The target is an IS630 family transposase from Pseudomonadota.

Target sequence: MRVAPTVTLTSEELSELSRIVASRLSSVRLSLRARMILLAAEGLQNKEIAERLGVDRVQVAGWRKRYLEQRLAGIELDLPRGPIR

Starting nanobody, numbered sequentially along its chain: EVQLVESGGGLVQPGGSLTLSCAASGFTVSSYFMAWYRQAPGKKRELVAGILSKGMIFYDDSVKGRFTISRDNAKNSVYLQMNSLRAEDTAVYYCARIDLLIPTGAVDVWGQGTLVTVSS

Computed backbone of the complex, before any changes:
């Protein structure tokens, strides 16, 4: 069975992601990434997140992985540098 | 029809307490990201506190330790307990539903607002 890694948020991380999503001043890309992470923390798998948000499942998996590795910093950059596993 | 109705606002002295209520209809509050916003005169509407469907709770730093958000699924309601109120807490408080599946900037349902005035 393939299950994406669990995303567990601290209260501080939850607050920051929530501010990003709730603010009309956030860039569209940053807000979309924050929504992916919040949905992942609610227990949705990458396929369901991708379907509901209308985005590529591979991108959802990539942003989930970057958040697990780098937390907020992992989603603040528009273009990753170098190889991403 | 989807509606949010706030109540509990009023005039209170600094250091006082108020409890705001948000009664929801047309949907189940435990299925959404429910939040409280506030808007002081001349300022932008700002996020204060929120509760996600799994029960995770966040607070803006300005209210941590003083405000408590809670949810009563049986009454389909969200509450904001406000303690140790200060003059800077004076604002219209709005209950909001955020659907994470909706495009950026979309609180998709707002309440009418309830005024909280903290004044000596």
């Amino acid at each position: 069975m393939r299950v994406a890694p669990t995303v567990t948020l601290t209260s501080e991380e939850l607050s920051e992601l929530s501010r990003i999503v709730a603010s009309r001043l956030s860039s569209v890309r940053l807000s979309l990434r924050a929504r992916m992470i919040l949905l992942a923390a609610e227990g949705l798998q990458n396929k369901e997140i991708a379907e509901r948000l209308g985005v590529d499942r591979v991108q959802v998996a990539g942003w989930r992985k970057r958040y697990l590795e780098q937390r907020l910093a992992g989603i603040e950059l528009d273009l990753p540098r170098g190889p991403i596993r | 029809e989807v509606q949010l109705v706030e109540s509990g606002g009023g005039l209170v002295q600094p250091g006082g307490s108020l409890t705001l209520s948000c009664a929801a209809s047309g949907f189940t509050v435990s299925s959404y990201f429910m939040a409280w916003y506030r808007q002081a005169p001349g300022k932008k509407r700002e996020l204060v506190a929120g509760i996600l469907s799994k029960g995770m709770i966040f607070y803006d730093d300005s209210v941590k330790g003083r405000f408590t958000i809670s949810r009563d699924n049986a009454k389909n309601s969200v509450y904001l307990q406000m303690n140790s109120l200060r003059a800077e807490d004076t604002a219209v408080y709005y209950c909001a539903r955020i659907d994470l599946l909706i495009p950026t900037g979309a609180v998709d349902v707002w309440g009418q607002g309830t005024l909280v005035t903290v004044s000596s």

All structures and binding outcomes described here are computed predictions, and none has been measured.

The first design, M56->Q in the binder's CDR2, is disfavored by the calculation. The methionine rests against target L14, and with glutamine no reliable binding mode emerges. In this arrangement, a polar amide may be a poor replacement for that nonpolar contact.

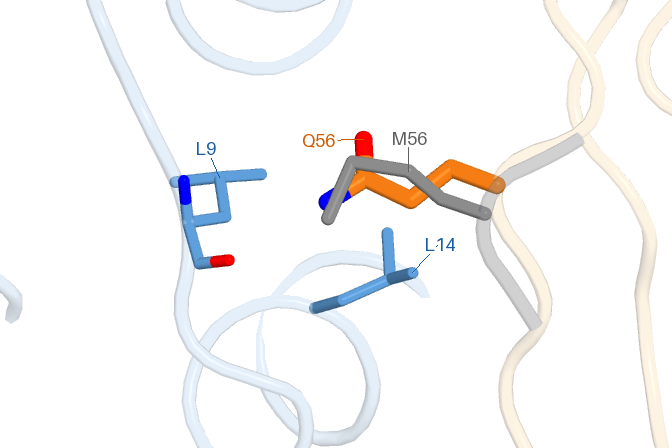
M56->Q beside target L9 and L14, with the old side chain gray, the new one orange and target residues blue. Throughout, dashed lines are the polar contacts of just the one model drawn; the discussion ignores those that don't recur across predictions.

F33->Q/M56->L/I57->Y/G105->D is expected to be a weaker binder than the starting nanobody. Binder F33 and M56 originally lie against target S18 and L14, while I57 and G105 only graze the target. The variant cannot be placed with confidence, and no single substitution can be blamed.

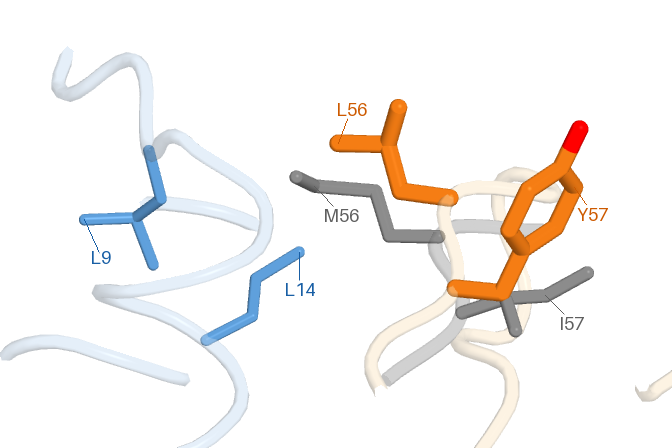
M56->L/I57->Y with target L9 and L14.

I102->Q, in CDR3, leaves predicted binding about the same and is not kept. Both residues hydrogen-bond to target R35 through their backbone, which probably explains why this exchange of side chains matters so little.

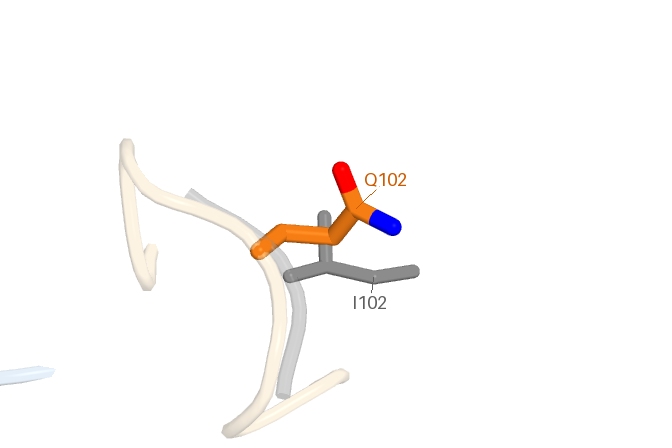
I102->Q, with no target residue near enough to draw.

The calculation is also essentially indifferent to L101->D. Leucine lies along target R52; aspartate keeps that contact and adds a salt bridge, while binder K64 gains a hydrogen bond to target S11. The cost of taking water away from the charges may cancel the benefit of pairing them. L101 stays.

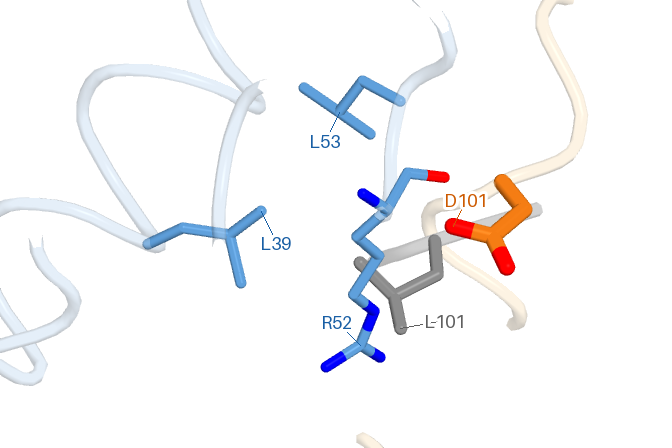
L101->D among target L39, R52 and L53.

F58->E/L100->E/P103->W/T104->N is predicted to destabilize the complex severely. Binder F58 covers target L14, S15 and S18, and L100 sits against target R35 and L39, whereas the other two residues make only glancing contact. No convincing pose remains. Putting carboxylates at two packing positions is a plausible cause, though neither is tested alone.

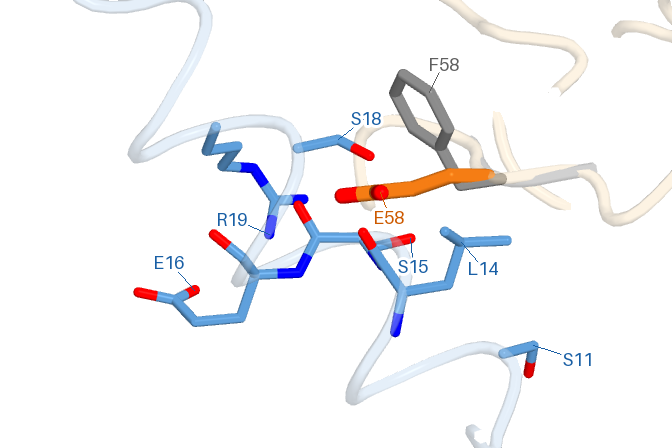
F58->E laid onto the earlier pose, near target L14, S15, S18 and R19.

With P103->Q, computed binding hardly changes. Proline only brushes target R35, while glutamine reaches the backbone of target L53 with a hydrogen bond, perhaps worth no more than one to water. The starting sequence remains the working design.

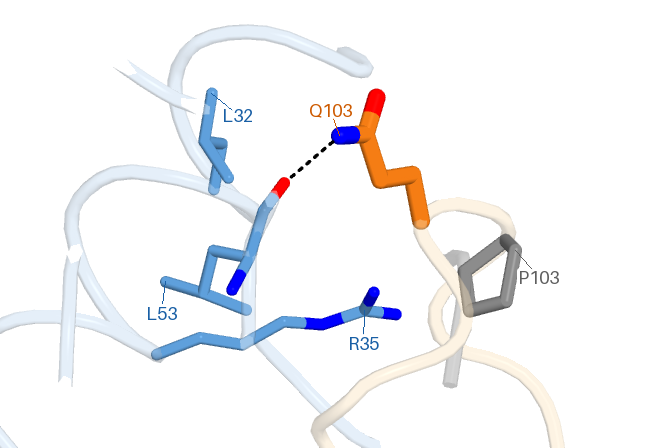
P103->Q with target L32, R35 and L53.

F33->P, in CDR1, is disfavored by the calculation. The phenyl ring leans on target S18, and the proline variant has no well-defined position on the target. Proline removes a backbone NH and restricts the chain, so it may disturb the binder's local structure as well as that contact.

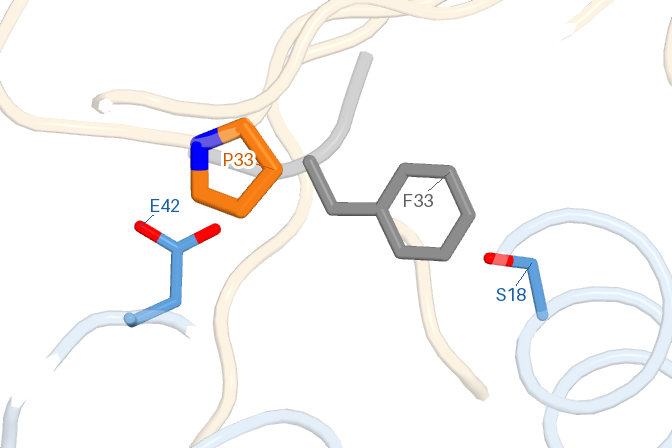
F33->P with target S18 and E42.

K54->L gives what is expected to be a weaker binder. The CDR2 lysine lies against target E42, and with leucine the binding mode becomes uncertain. A positive side chain likely suits this acidic neighbor better than a hydrocarbon does.

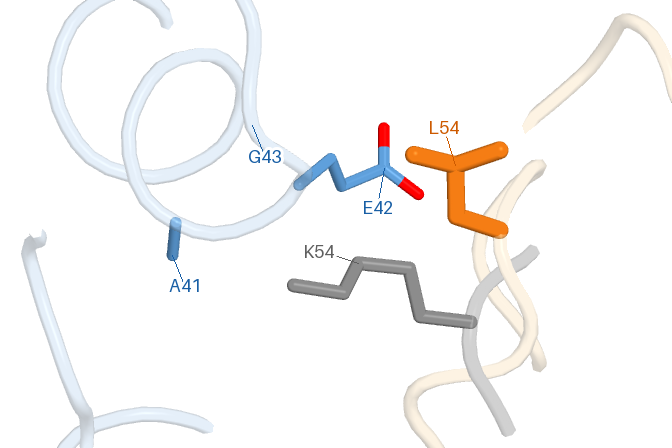
K54->L beside target A41, E42 and G43.

T28->S/F33->L/M56->Q/I102->K is predicted to stabilize the complex and becomes the working design. Binder position 28 has no consistent contact before or after, L33 now only grazes target S18, Q56 skims target S11, L14 and S15, and K102 retains the backbone bond to target R35. The nanobody shifts: its L47, L52 and F58 gain contacts with target S23, S18 and R19, respectively, while its residues 52 to 54 release target E42. The gain belongs to the combination, which notably includes a substitution that is disfavored alone.

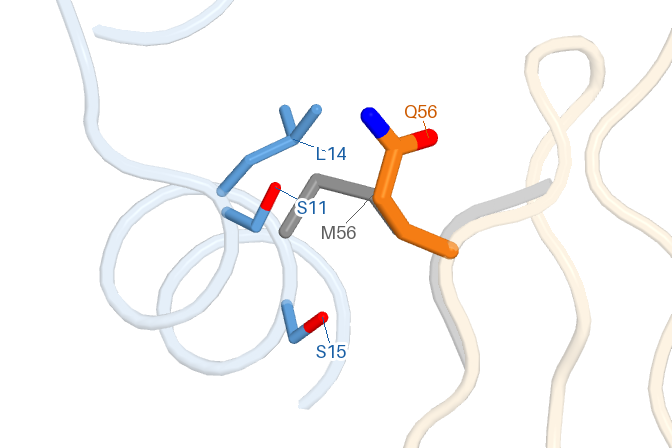
M56->Q near target S11, L14 and S15, with the old binder laid onto the new pose.

On this background, L100->H is strongly disfavored by the calculation. The leucine now nestles against target V21 and L38, and histidine yields no dependable pose. A flat, polar imidazole seems ill suited to this aliphatic patch.

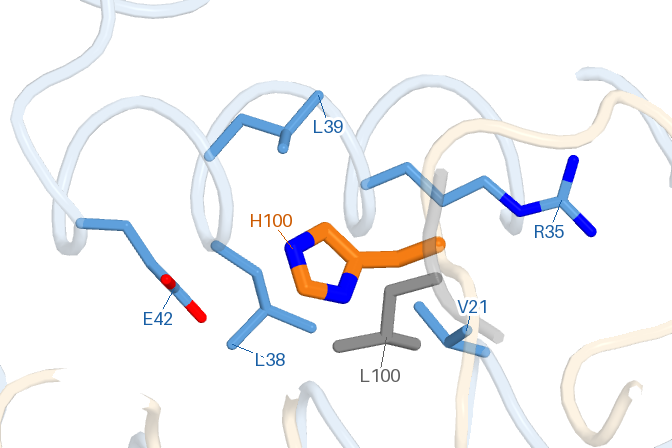
L100->H among target V21, R35, L38, L39 and E42.

I57->M is favored by the calculation and is carried forward. Isoleucine just reaches target S15 and methionine has no persistent contact, so the effect is probably indirect. The pose moves again: binder L52 and S53 return to target E42, binder L47 trades target A22 and S23 for S15, and binder Y37 loses a hydrogen bond to the A22 backbone.

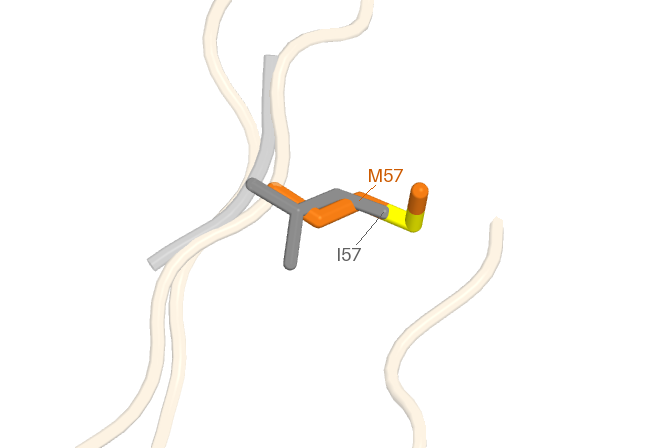
I57->M, with the old binder laid onto the new pose and no target residue close enough to draw.

K102->L is expected to be a much weaker binder than this working design. The backbone bond to target R35 survives, although binder K54, over in CDR2, loses its hydrogen bond to the backbone of target A41. The local contacts do not explain so large a penalty.

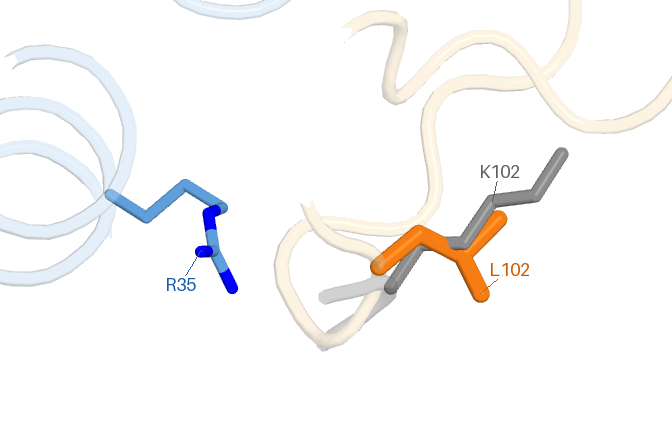
K102->L next to target R35.

The reversion Q56->M is predicted to destabilize the complex greatly. In the current pose, glutamine lies against target L14 and hydrogen-bonds to the backbone of target L9. Methionine lacks the amide and moves to target A41 and E42. Binder L47, K54 and F58 also lose their respective contacts with target S15, A41 and S11. The preference at position 56 has thus reversed since the first design, suggesting that glutamine pays only when the pose offers its amide a partner.

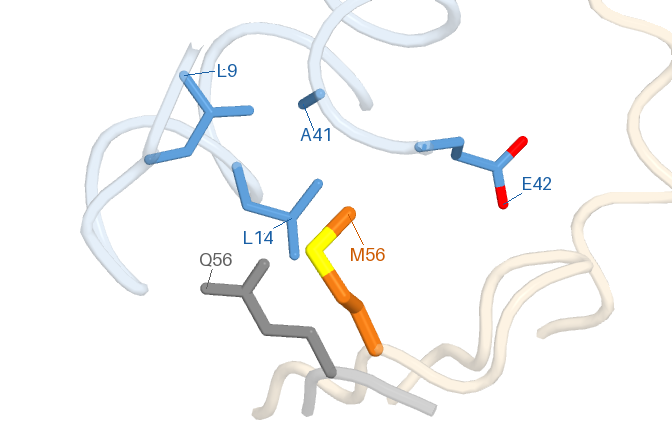
Q56->M with target L9, L14, A41 and E42.

F58->Y/Y59->H/L100->K/G105->R is heavily disfavored by the calculation. In the working design, F58 spans target S11, L14, S15 and S18, the Y59 backbone bonds to target S11 and S15, L100 meets target L38 and L39, and G105 skims the surface around target A22. The variant has no credible pose. A lysine against two leucines looks costly, but the other substitutions may contribute.

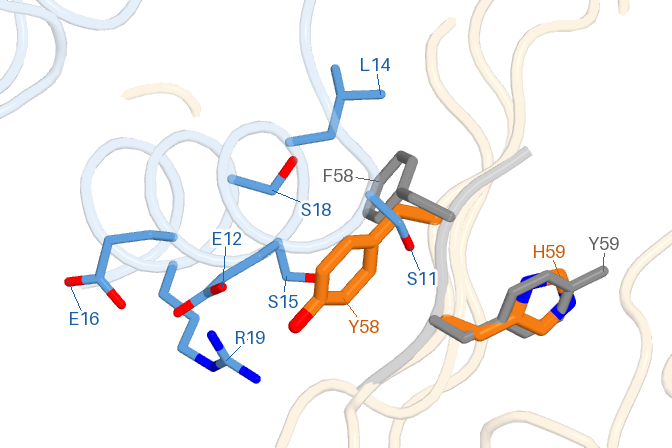
F58->Y/Y59->H laid onto the earlier pose, near target S11, L14, S15 and S18.

P103->H is expected to make a far weaker binder. Proline's backbone hydrogen bond to target R35 gives way to faint contacts with target R35 and L53, and binder Y59 loses its bond to target S15. Since glutamine is tolerated here in the starting design, the trouble may lie in histidine's shape or in the newer pose.

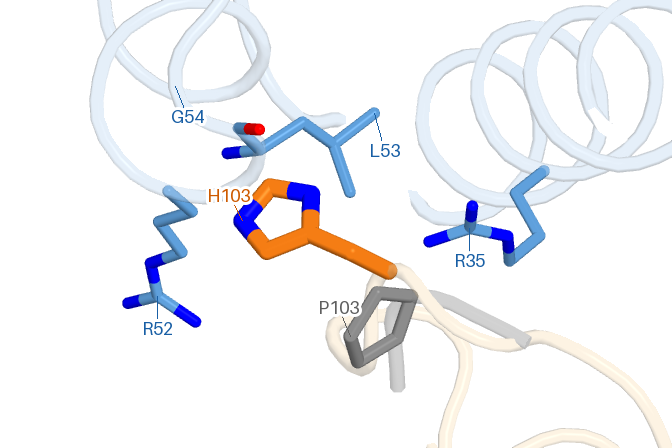
P103->H with target R35, R52, L53 and G54.

For Y59->N/K102->E/P103->W/G105->M, a large destabilization is predicted. The first three original residues make backbone hydrogen bonds, Y59 to target S11 and S15, and K102 and P103 to target R35, while G105 lightly touches the surface. The variant cannot be positioned reliably. Added bulk and a reversed charge could unsettle CDR3, though their effects cannot be separated.

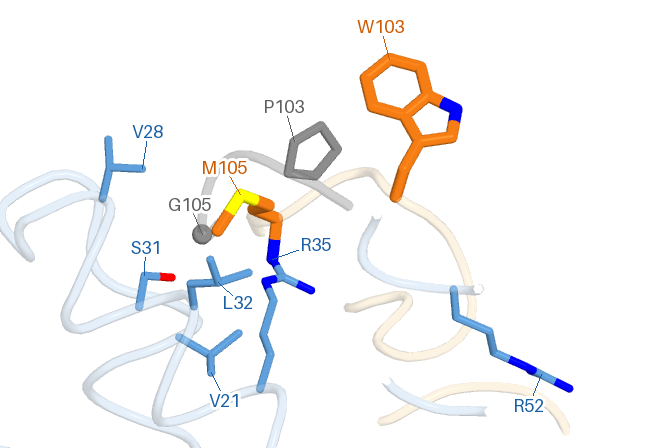
P103->W/G105->M near target V21, S31, R35 and R52.

I98->F is expected to be a stronger binder and becomes the working design. Where isoleucine scarcely reaches target V21 and A22, the larger ring settles against both and against target S18, apparently filling spare room beside the helix. Binder P103 loses its backbone bond to target R35, so that bond seems dispensable.

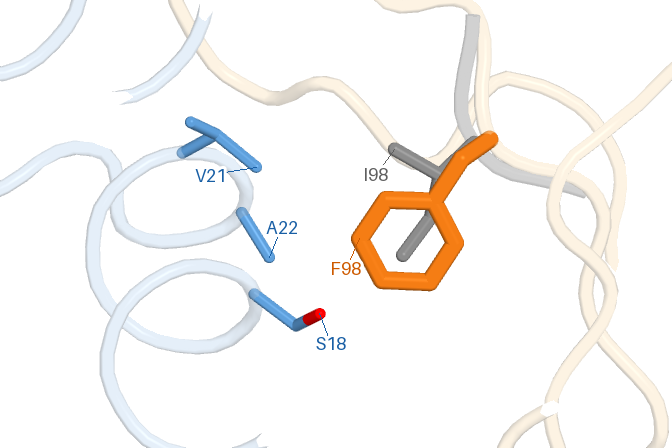
I98->F with target S18, V21 and A22.

L52->F/K54->R/F98->P/G105->K is sharply disfavored by the calculation. Beforehand, binder L52 contacts target L14 and E42, K54 hydrogen-bonds to target A41 and E42, F98 covers the patch around target V21, and G105 brushes its edge. Afterward, no trustworthy pose is found. Losing the F98 ring or crowding CDR2 could each be responsible.

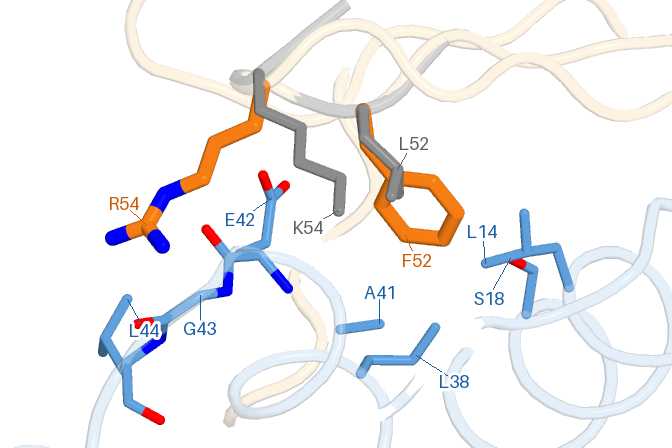
L52->F/K54->R laid onto the earlier pose, near target L14, L38, A41 and E42.

F58->N is predicted to destabilize the complex substantially. Asparagine still touches target L14 and S15 but lacks the ring's reach to S11 and S18. The backbone bonds from binder Y59 to target S11 and from binder L100 to target R35 also disappear, suggesting that the broad ring helps seat both loops.

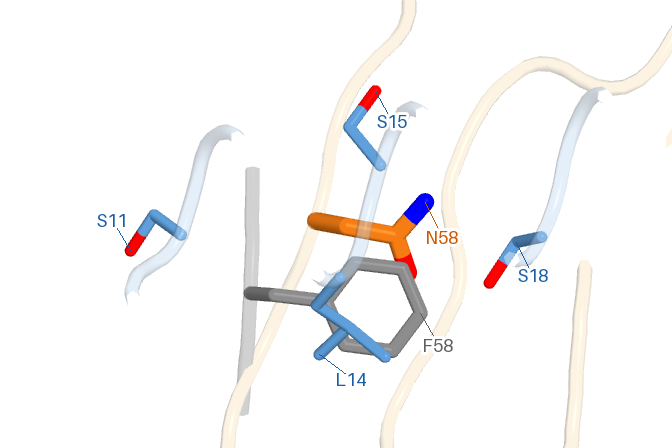
F58->N with target S11, L14, S15 and S18.

The best design overall carries T28->S/F33->L/M56->Q/I57->M/I98->F/I102->K. It has a confidently modelled interface and is expected to be a much stronger binder than the starting nanobody.

Final sequence: EVQLVESGGGLVQPGGSLTLSCAASGFSVSSYLMAWYRQAPGKKRELVAGILSKGQMFYDDSVKGRFTISRDNAKNSVYLQMNSLRAEDTAVYYCARFDLLKPTGAVDVWGQGTLVTVSS

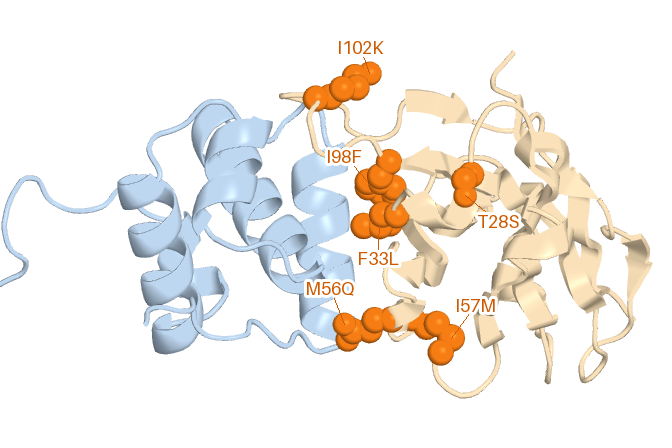
The whole final complex, with the target pale blue, the binder pale orange and side chains that differ from the start as orange spheres.

Against this target, the predictions favor nonpolar side chains on the helical surface, bordered by hydrogen bonds that mostly involve backbone. The binder does best with phenylalanine at 58, across target S11, L14, S15 and S18, another at 98, over target S18, V21 and A22, and leucine at 100, against target L38 and L39. In CDR2, L52, S53 and K54 gather around target E42, and in the final pose glutamine is preferred at 56, where it reaches the backbone of target L9. Methionine is favored at 57 and lysine at 102, although no side-chain contact explains either. Binder Y59, L100 and K102 supply backbone bonds, and framework D60 pairs with target R19, a salt bridge no substitution tests.

The calculations argue against a small polar residue at 58, histidine at 100 or 103, leucine at 54 or 102, and proline at 33. Charges at 100 and larger residues at 105 appear only in disfavored combinations, so they call for caution without being individually implicated. An extra salt bridge at 101 or hydrogen bond at 103 brings no predicted gain in the starting design, and position 56 shows that a preference needs checking again whenever the pose moves.